Target, the cyanovirin-N domain-containing protein from Aspergillus: MRRLLRLALAAVSLAGISIADNFTTTCNGYYLEDDHILHATCTAKNNVANQRQLDLNDCLANLDGQLALVGKGNAFATCIHGCGLCFLEGEKLTCSCRRSDMRSVTFNALDLDVIVMNQDGKLLCNL
Starting binder, a 65-residue minibinder: NESDELKEIFKILIKAVFKIMPKKGGGDEPNTVHFVVELKEDDDDEDEMIDLIEKLVKILKELKQ

Folding the sequences together gives this model.
């Protein structure tokens, strides 16, 4: 009884915190390819680590220079890309995105935990 | 190369700006920060990056108060 209760408490804590809402504690080795393709190794419920990738164009839109969590928003078509103005600093995504006037740029910093999630070892948009 | 060095300088500056600005905008979410910079009329990425760097330095000077 006591060992089962401690195991149950530990399992509940991990499940409630790390799997559904906390990408950064259940995934590692994350980096960007071509400024918009997120790579990460994410652990599934069976404790198997899976190498995953997710095109952030499927998660984000550029709304007049501001990055927003919008499915299939294709944000990186109009953000400044190819010059290294999108990058990760730890779990923070930093991007400079052109506004619709084409004369100004909005600098965005978004936490990856807001943008993506790990669902049973699959890297998905947090929509 | 020199383009890669400019990108690295830009990353250092933008990190510094975001580190100082966590209280900006009473209506913004704490985990998202954004600000707007006007660019000069330019036709290549290197000139845009230099203009961005100049603007970031100006913003940092204004924020140091």
């Amino acid at each position: 009884m006591r060992r089962l209760l401690r195991l149950a408490l530990a399992a509940v804590s991990l499940a409630g915190i790390s799997i559904a809402d906390n990408f950064t504690t259940t995934c590692n080795g994350y980096y960007l390819e071509d400024d918009h393709i997120l790579h990460a190794t994410c652990t599934a419920k069976n404790n198997v680590a899976n190498q995953r990738q997710l095109d952030l164009n499927d998660c984000l839109a550029n709304l007049d220079g501001q990055l927003a969590l919008v499915g299939k928003g294709n944000a990186f078509a109009t953000c400044i890309h190819g010059c290294g103005l999108c990058f990760l600093e730890g779990e923070k995504l930093t991007c400079s995105c052109r506004r619709s006037d084409m004369r100004s740029v909005t600098f965005n910093a978004l936490d990856l935990d807001v943008i993506v999630m790990n669902q049973d070892g699959k890297l998905l948009c947090n929509l | 190369n020199e383009s890669d060095e400019l990108k690295e300088i830009f990353k250092i500056l933008i990190k510094a700006v975001f580190k100082i600005m966590p209280k900006k905008g009473g209506g913004d979410e704490p985990n998202t920060v954004h600000f707007v910079v006007e660019l000069k009329e330019d036709d290549d990425d290197e000139d845009e990056m230099i203009d961005l760097i100049e603007k970031l330095v100006k913003i940092l000077k204004e924020l140091k108060q």

The site on the target is mostly β-strand. Its centre is F107, an exposed aromatic ring with L85, F87 and T94 nearby, and the strand from S104 to D111 offers its backbone for pairing. Charged residues lie around this greasy patch: E89, K92, R98 and R103. The starting binder lays helix 1 over the patch through F10, I14 and F18, pairs its own strand (V33, F35, V37) with the target strand, and adds M49, L52 and L56 from helix 2. Everything here, structures and binding effects alike, comes from computation, not from experiment.

The first variant is N31->P + V36->S, in the loop before the binder's strand and in the strand itself. Effect on affinity, as predicted: beneficial. N31 makes only slight contact with the target's A109 to D111 and V114, whereas P31 forms a backbone-to-backbone H-bond with D111. V36 rests on R99; S36 instead H-bonds to T106 and packs against it. A small polar side chain probably suits T106 better than valine does, though the two mutations are not separated. Both carry forward as the new baseline.

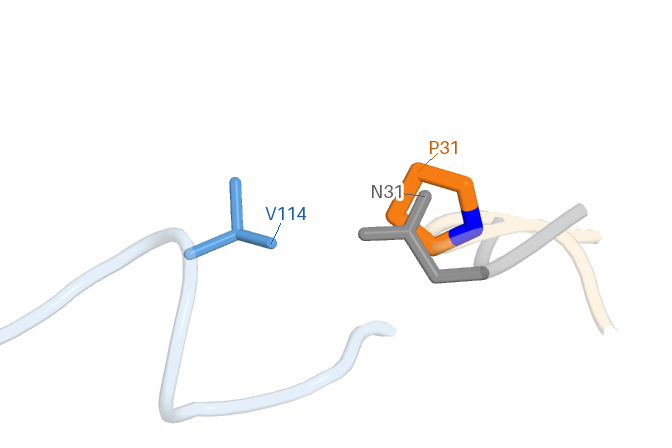
N31->P in close-up, old side chain gray, new one orange, with the target's V114 in blue. In every panel, a dashed line is a polar contact in that particular model; the text goes by what most predictions agree on, which may be fewer bonds.

Next comes F35->V, alone, in the middle of the binder's strand. Within the binder, this change is predicted to decrease its affinity for the target. The backbone pairing with F107 survives, and V35 still touches that ring. Even small gains elsewhere, such as M49 regaining L85, do not compensate. The likely reason is size: valine covers less of F107 than an aromatic ring does. The baseline is unchanged.

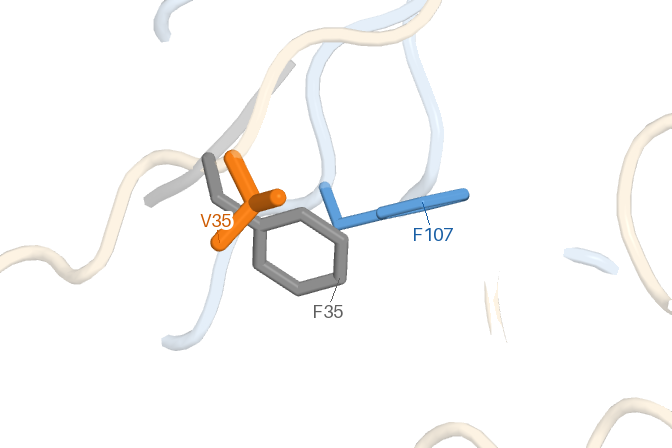
F35->V in close-up, with F107 of the target.

The same position changes again in K15->Y + F35->P, now together with a helix 1 lysine. The pair may render the binder far less potent than the baseline at binding the target, by prediction. In the baseline, K15 lies along F87 and E89, and F35 pairs with and covers F107. The variant has no reliably modelled interface, so its new contacts are unknown. Proline has no backbone N–H to give to strand pairing, which may be part of the trouble, but K15->Y could contribute too. The baseline stays.

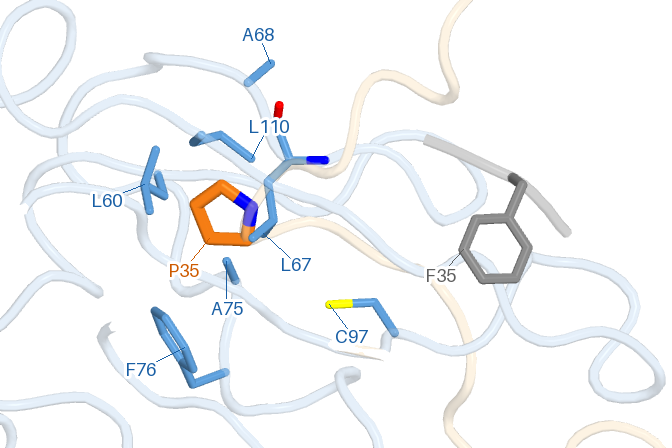
F35->P laid onto the earlier design's pose, with L67, F76 and L110 among the target residues drawn.

K11->E + F18->Y alters two helix 1 residues that face the target. Incorporating both is predicted to reduce affinity sharply. K11 packs on L85 and F87, while F18 sits against T94, F107, N108 and A109. With the mutations, the model no longer settles on a binding arrangement. Tyrosine keeps the ring but brings a hydroxyl into a packed spot, a plausible cost, though the charge reversal at position 11 may matter as much. The baseline holds.

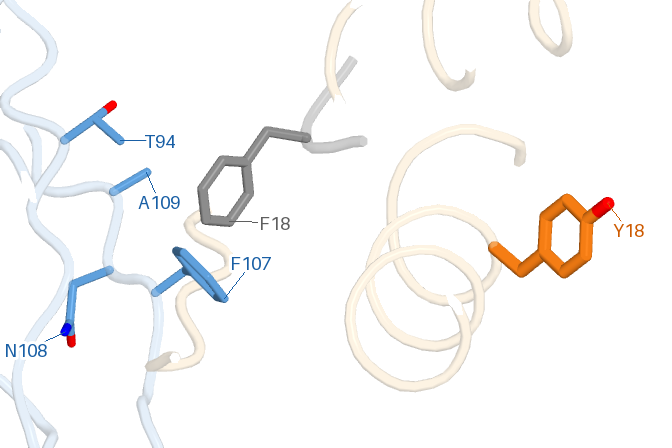
F18->Y laid onto the earlier design's pose, with T94, F107, N108 and A109 of the target.

K7->N + P31->R pairs a mutation near the start of helix 1 with one in the loop. If both were made, binding would probably be badly compromised, according to the prediction. K7 packs on L85 through its long chain, and P31 holds its backbone H-bond to D111. Neither contact can be traced in the variant, whose placement is uncertain. Asparagine is shorter than lysine and probably reaches L85 less well; the share owed to P31->R is unknown. The baseline is kept.

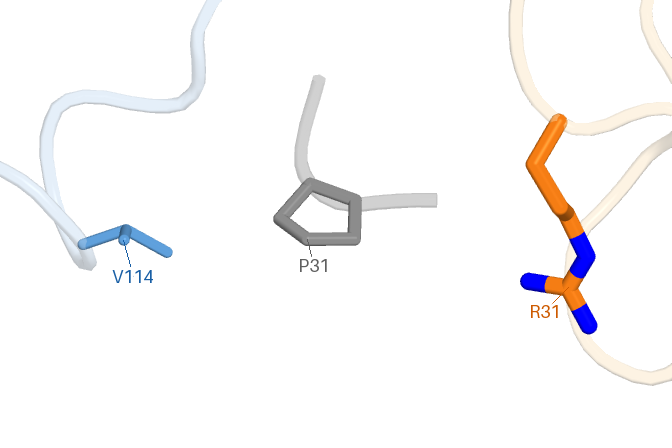
P31->R laid onto the earlier design's pose, with V114 of the target.

In F10->E + E48->Q, the first residue is on helix 1 and the second on helix 2. Predicted effect on affinity: strongly detrimental. F10 packs on L85 and F107, and E48 forms a salt bridge with R98. The variant yields no dependable pose. A carboxylate is a poor match for the greasy surface under F10, and glutamine lacks the charge that E48 offers R98, so either mutation could hurt. The baseline does not move.

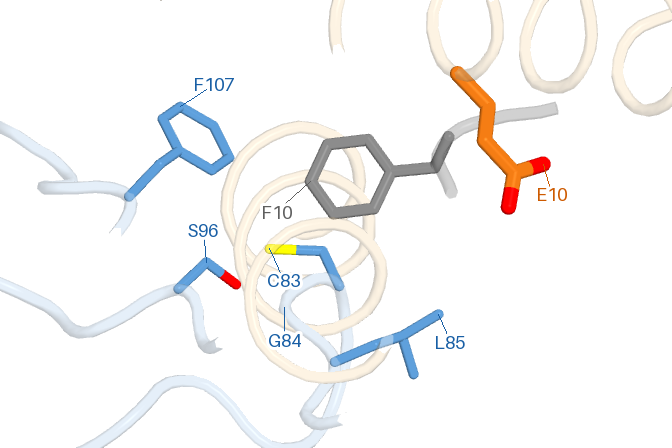
F10->E laid onto the earlier design's pose, with L85 and F107 among the target residues drawn.

F18->S + F35->Y returns to two aromatic positions, one on helix 1 and one on the strand. Within the binder, this pair is predicted to decrease its affinity for the target by a large margin. Both phenylalanines meet F107, and F18 also covers T94, N108 and A109. The new interface cannot be read with confidence. Serine is too small to fill the space of a phenyl ring, a likely loss, but the effect of the added hydroxyl at position 35 is not isolated. The baseline remains.

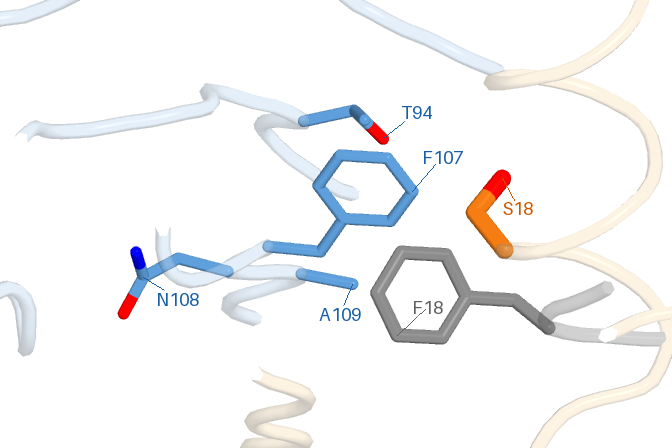
F18->S in close-up, with T94, F107, N108 and A109 of the target.

S36->A + L39->Y changes the strand and the loop just after it. The pair may render the binder less potent than the baseline at binding the target, as modelled. S36 H-bonds to T106; L39 packs on R103 and V105 and pairs through its backbone with R103. What replaces these contacts is unclear. Alanine has no hydroxyl with which to keep a side-chain H-bond to T106, a possible reason for the loss, while the bulkier Y39 may also fit poorly. The baseline stands.

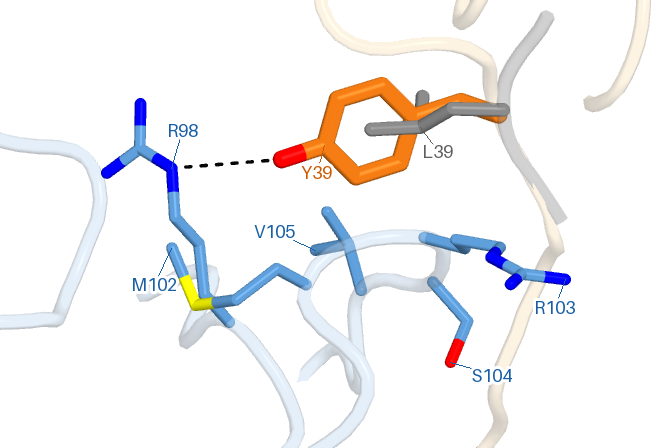
L39->Y in close-up, with R103 and V105 among the target residues drawn.

K11->R + D47->E makes two charge-preserving swaps, on helix 1 and helix 2. Incorporating them is not expected to alter affinity noticeably. R11 still packs on F87 but no longer steadily on L85, and L52 loses its steady contact with F107. Residue 47 has no lasting target contact before or after. Keeping the charge at both positions probably explains the small effect. The mutations are not carried forward.

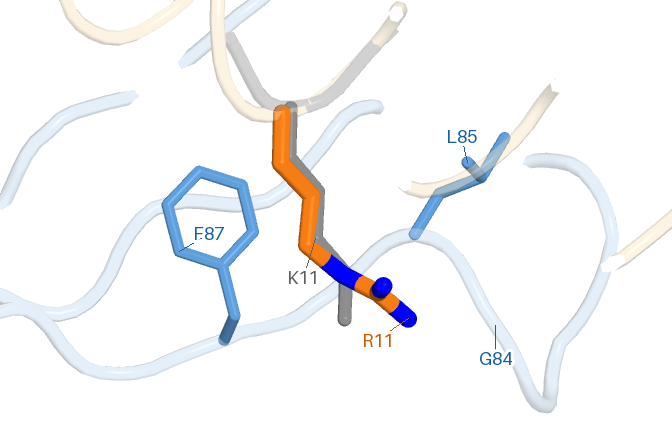
K11->R in close-up, with G84, L85 and F87 of the target.

V33->S + L39->Q puts polar side chains at both ends of the pairing strand. If they were made, binding would probably be severely compromised, the model suggests. V33 pairs through its backbone with A109, and L39 pairs with R103 while packing on R103 and V105. The variant's pose is too uncertain to show which of these survive. Glutamine is likely a weaker partner than leucine for V105, but V33->S may share the blame. The baseline is retained.

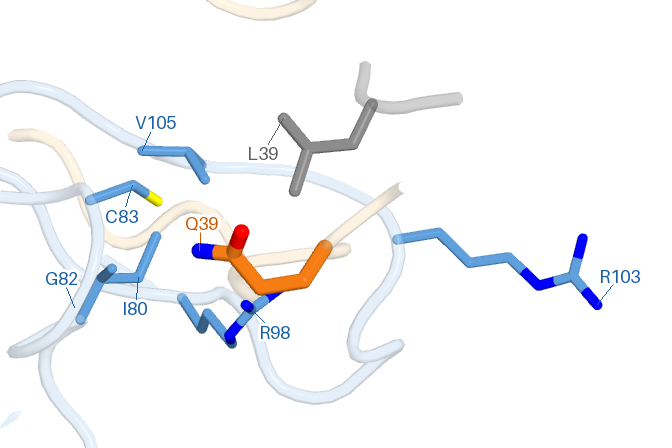
L39->Q laid onto the earlier design's pose, with R103 and V105 among the target residues drawn.

P22->K + T32->Q + L52->M spans the end of helix 1, the start of the strand and helix 2. Predicted effect on affinity: beneficial. K22, like P22, has no steady target contact. T32 only grazes A109 and L110, whereas Q32 uses its side chain to H-bond to the backbone of L67 and also packs on L110. L52 rests on F107; M52 reaches I80 and V105 as well. Longer side chains at 32 and 52 probably allow the extra contacts, although the gain cannot be divided among the three. All become part of the new baseline.

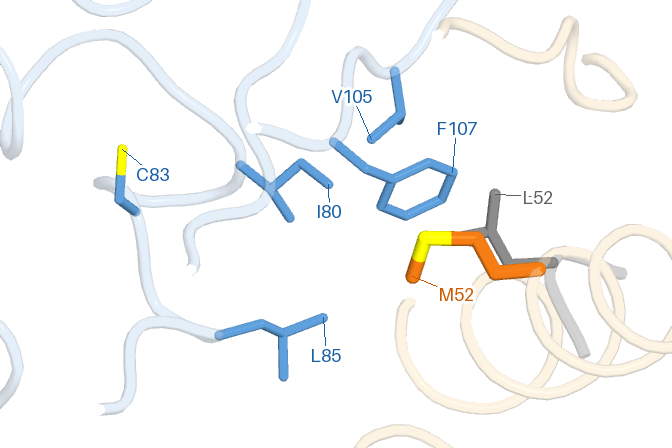
L52->M in close-up, with I80, V105 and F107 among the target residues drawn.

V33->F + L39->E revisits the ends of the strand. Within the binder, these changes are predicted to decrease its affinity for the target greatly. The baseline has V33 paired with A109, and L39 paired with R103 and packed on V105. No trustworthy interface emerges for the variant. A glutamate might be expected to welcome R103, yet it would also place a charge where leucine packs on V105, a possible cost. The larger F33 may matter as well. The baseline stays put.

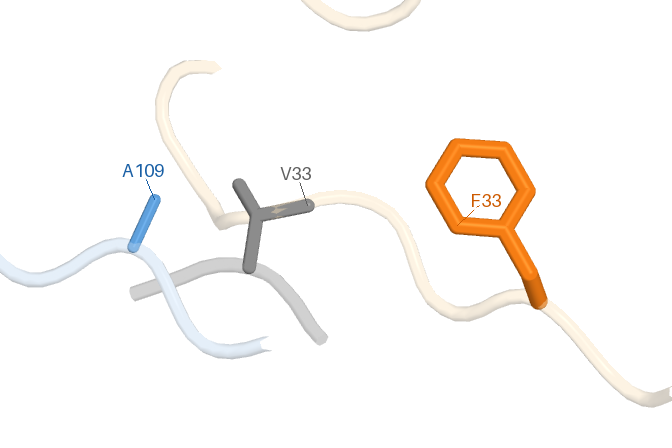
V33->F laid onto the earlier design's pose, with A109 of the target.

K11->A + I14->N + V37->K strikes helix 1 twice and the strand once. Together they may render the binder far less potent than the baseline at binding the target, by computation. K11 packs on F87, I14 on F87, T94 and F107, and V37 on F107 while pairing with V105. These contacts have no confident counterpart in the variant. Polar N14 and charged K37 probably suit the F107 surface poorly, but the three effects are entangled. The baseline persists.

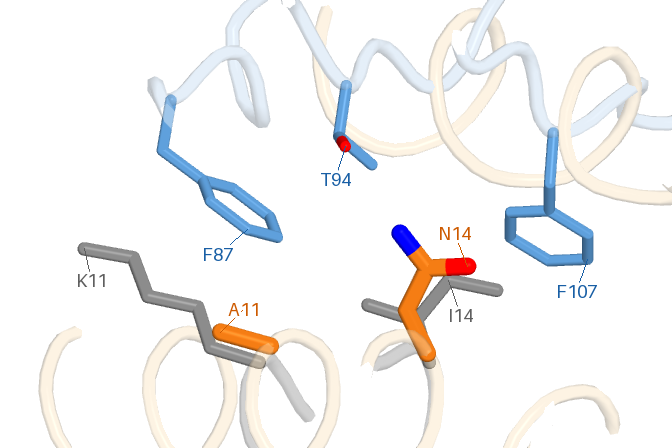
I14->N and K11->A laid onto the earlier design's pose, with F87, T94 and F107 of the target.

K58->E is a lone charge reversal on helix 2. Incorporating it is predicted to boost affinity. Neither K58 nor E58 has a steady target contact, and the shifts elsewhere are losses: F18 drops T94 and M52 drops V105. The contacts therefore do not explain the gain. E58 joins the baseline.

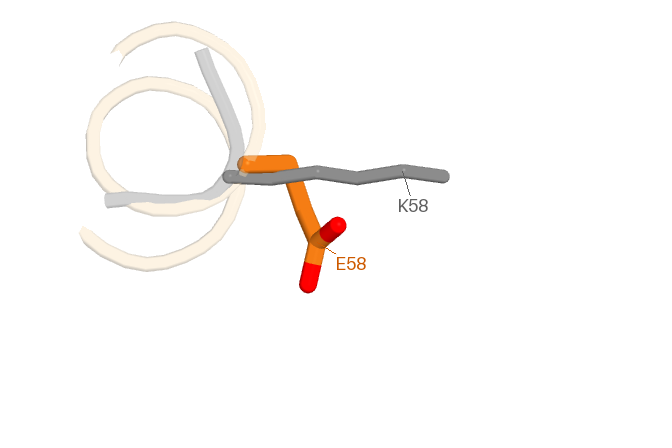
K58->E in close-up, where no target residue is near enough to be drawn.

F18->H + M49->F replaces one hydrophobic residue on each helix. If both were made, binding would probably be heavily compromised, as predicted. F18 packs on F107, N108 and A109, and M49 on C83 and L85. The variant's contacts cannot be assigned reliably. Histidine is aromatic but more polar than phenylalanine, which may not suit this packed spot; M49->F could be at fault too. The baseline is untouched.

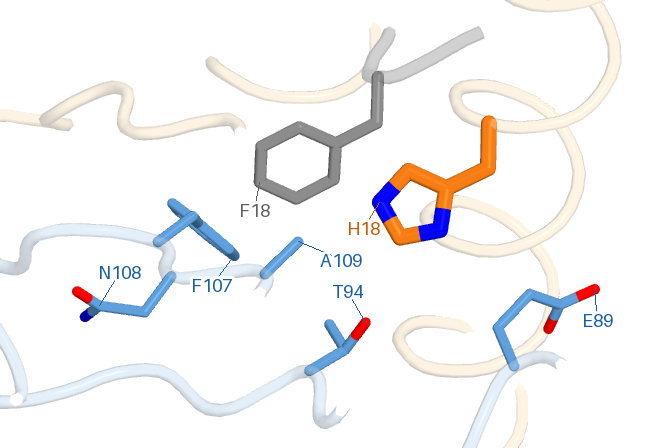
F18->H in close-up, with T94, F107, N108 and A109 among the target residues drawn.

K11->R + I14->L alters two neighbouring contact residues on helix 1. Effect on affinity, by prediction: beneficial. R11 stays on F87 and adds a side-chain H-bond to the backbone of C83. L14 keeps I14's contacts with F87, T94 and F107. Around them, K7 reaches L85, F18 regains T94, and P31's backbone H-bonds to K92, while S36 and M52 each lose a packing contact. Arginine's extra capacity for H-bonding is a reasonable explanation, but leucine's share is unresolved. Both mutations enter the baseline.

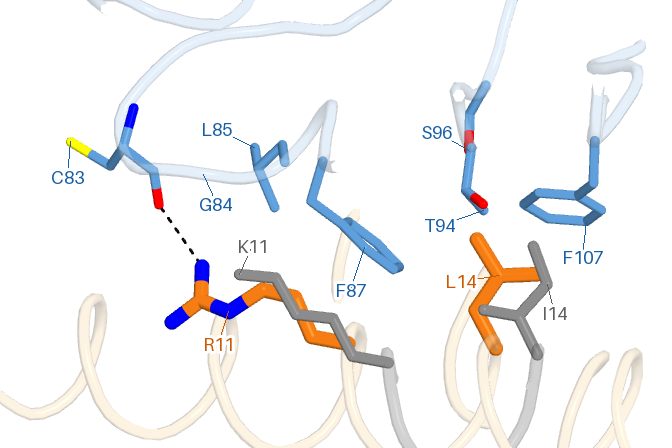
I14->L and K11->R in close-up, with C83, F87, T94 and F107 among the target residues drawn.

P30->S + H34->Y + L56->I touches the loop, the strand and helix 2. Within the binder, this set is not predicted to alter its affinity for the target appreciably. Y34 keeps H34's packing on Q66, T106 and N108, and I56 stays on F107. S30 loses P30's backbone H-bond to K92, and K15 loses its salt bridge with E89, while R11 gains an H-bond to the backbone of G84. These gains and losses may roughly cancel. The baseline is left as it was.

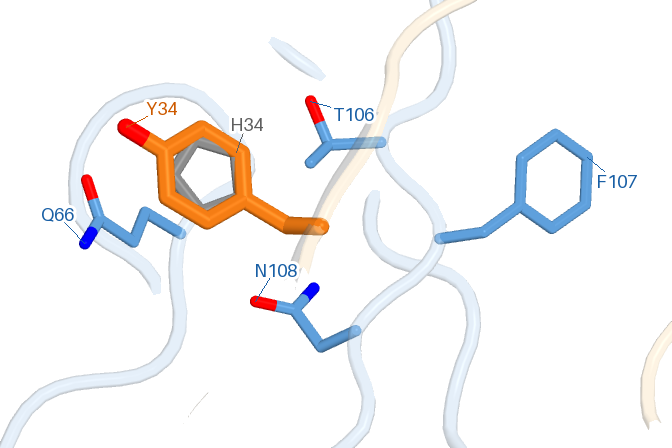
H34->Y in close-up, with Q66, T106, F107 and N108 of the target.

D28->E lengthens an acidic loop side chain by one carbon. It may render the binder about as potent as the baseline at binding the target, the prediction says. Neither residue has a steady target contact, and the charge is the same, so a small effect is unsurprising. The mutation is not adopted.

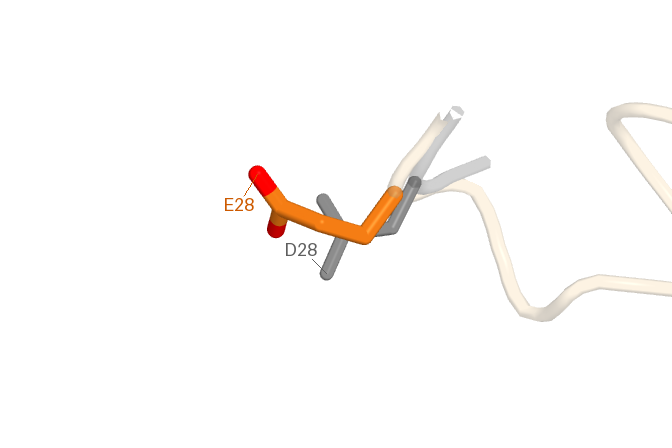
D28->E in close-up, where no target residue is near enough to be drawn.

R11->I + V33->L + E38->Y changes helix 1 and two strand residues. Incorporating all three is predicted to reduce affinity drastically. I11 loses both the H-bond to C83 and the packing on F87. L33 keeps the backbone pairing with A109. E38 gives up its salt bridge with R103, and Y38 instead H-bonds to R99 and packs on S104. Losing a negative charge opposite R103 probably costs binding, as may the loss at position 11. The baseline survives.

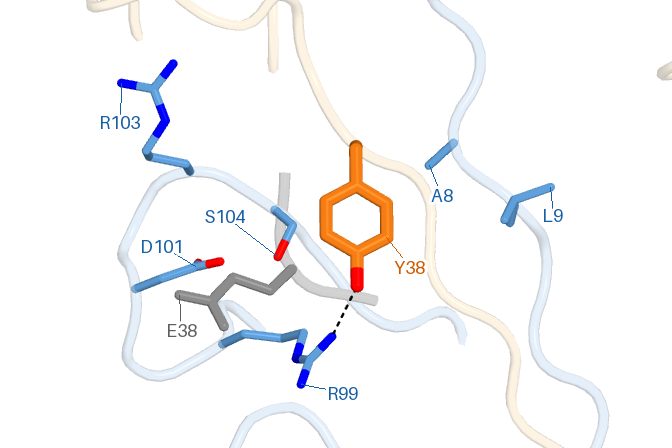
E38->Y with the old binder laid onto the new pose, and R99, R103 and S104 among the target residues drawn.

The best design is therefore the one reached with K11->R + I14->L, predicted to bind far better than the start: NESDELKEIFRILLKAVFKIMKKKGGGDEPPQVHFSVELKEDDDDEDEMIDMIEKLVEILKELKQ

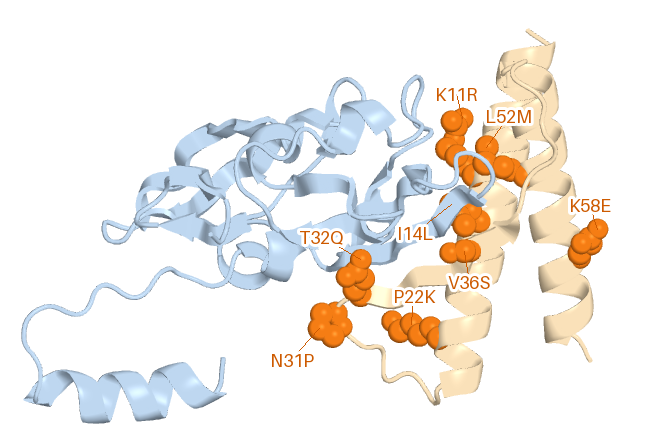
The whole final complex, target pale blue and binder pale orange, with side chains that differ from the start as orange spheres.

What the predictions favor is a greasy, well-filled centre over F107. Position 35 wants phenylalanine: valine alone is predicted to be worse, and proline and tyrosine appear only in failing combinations. Position 18 also seems to want phenylalanine, since tyrosine, serine and histidine all accompany large predicted losses, though never alone. F10, L14 and V37 belong to the same surface, where polar or charged replacements look risky. M52 and L56 complete the cover from helix 2, and isoleucine at 56 seems tolerable.

Along the edge, the strand should keep its backbone pairing with V105, F107 and A109. Leucine is the safest choice at 39, since tyrosine, glutamine and glutamate all come with predicted losses, again in company. Polar side chains earn a place where they have partners: Q32 at the backbone of L67, S36 at T106. Around the rim, acidic E38 and E48 face R103 and R98, and basic K15 faces E89. Position 11 favors a long basic side chain that can lie on F87, with arginine also reaching C83. P31 fits the loop near D111 and K92.

The things to avoid are polar groups under the helix, lost charges opposite the arginines, and proline within the pairing strand, with the caution that most of these were tested in combination. E58 is a reminder that a predicted gain can come without any visible contact.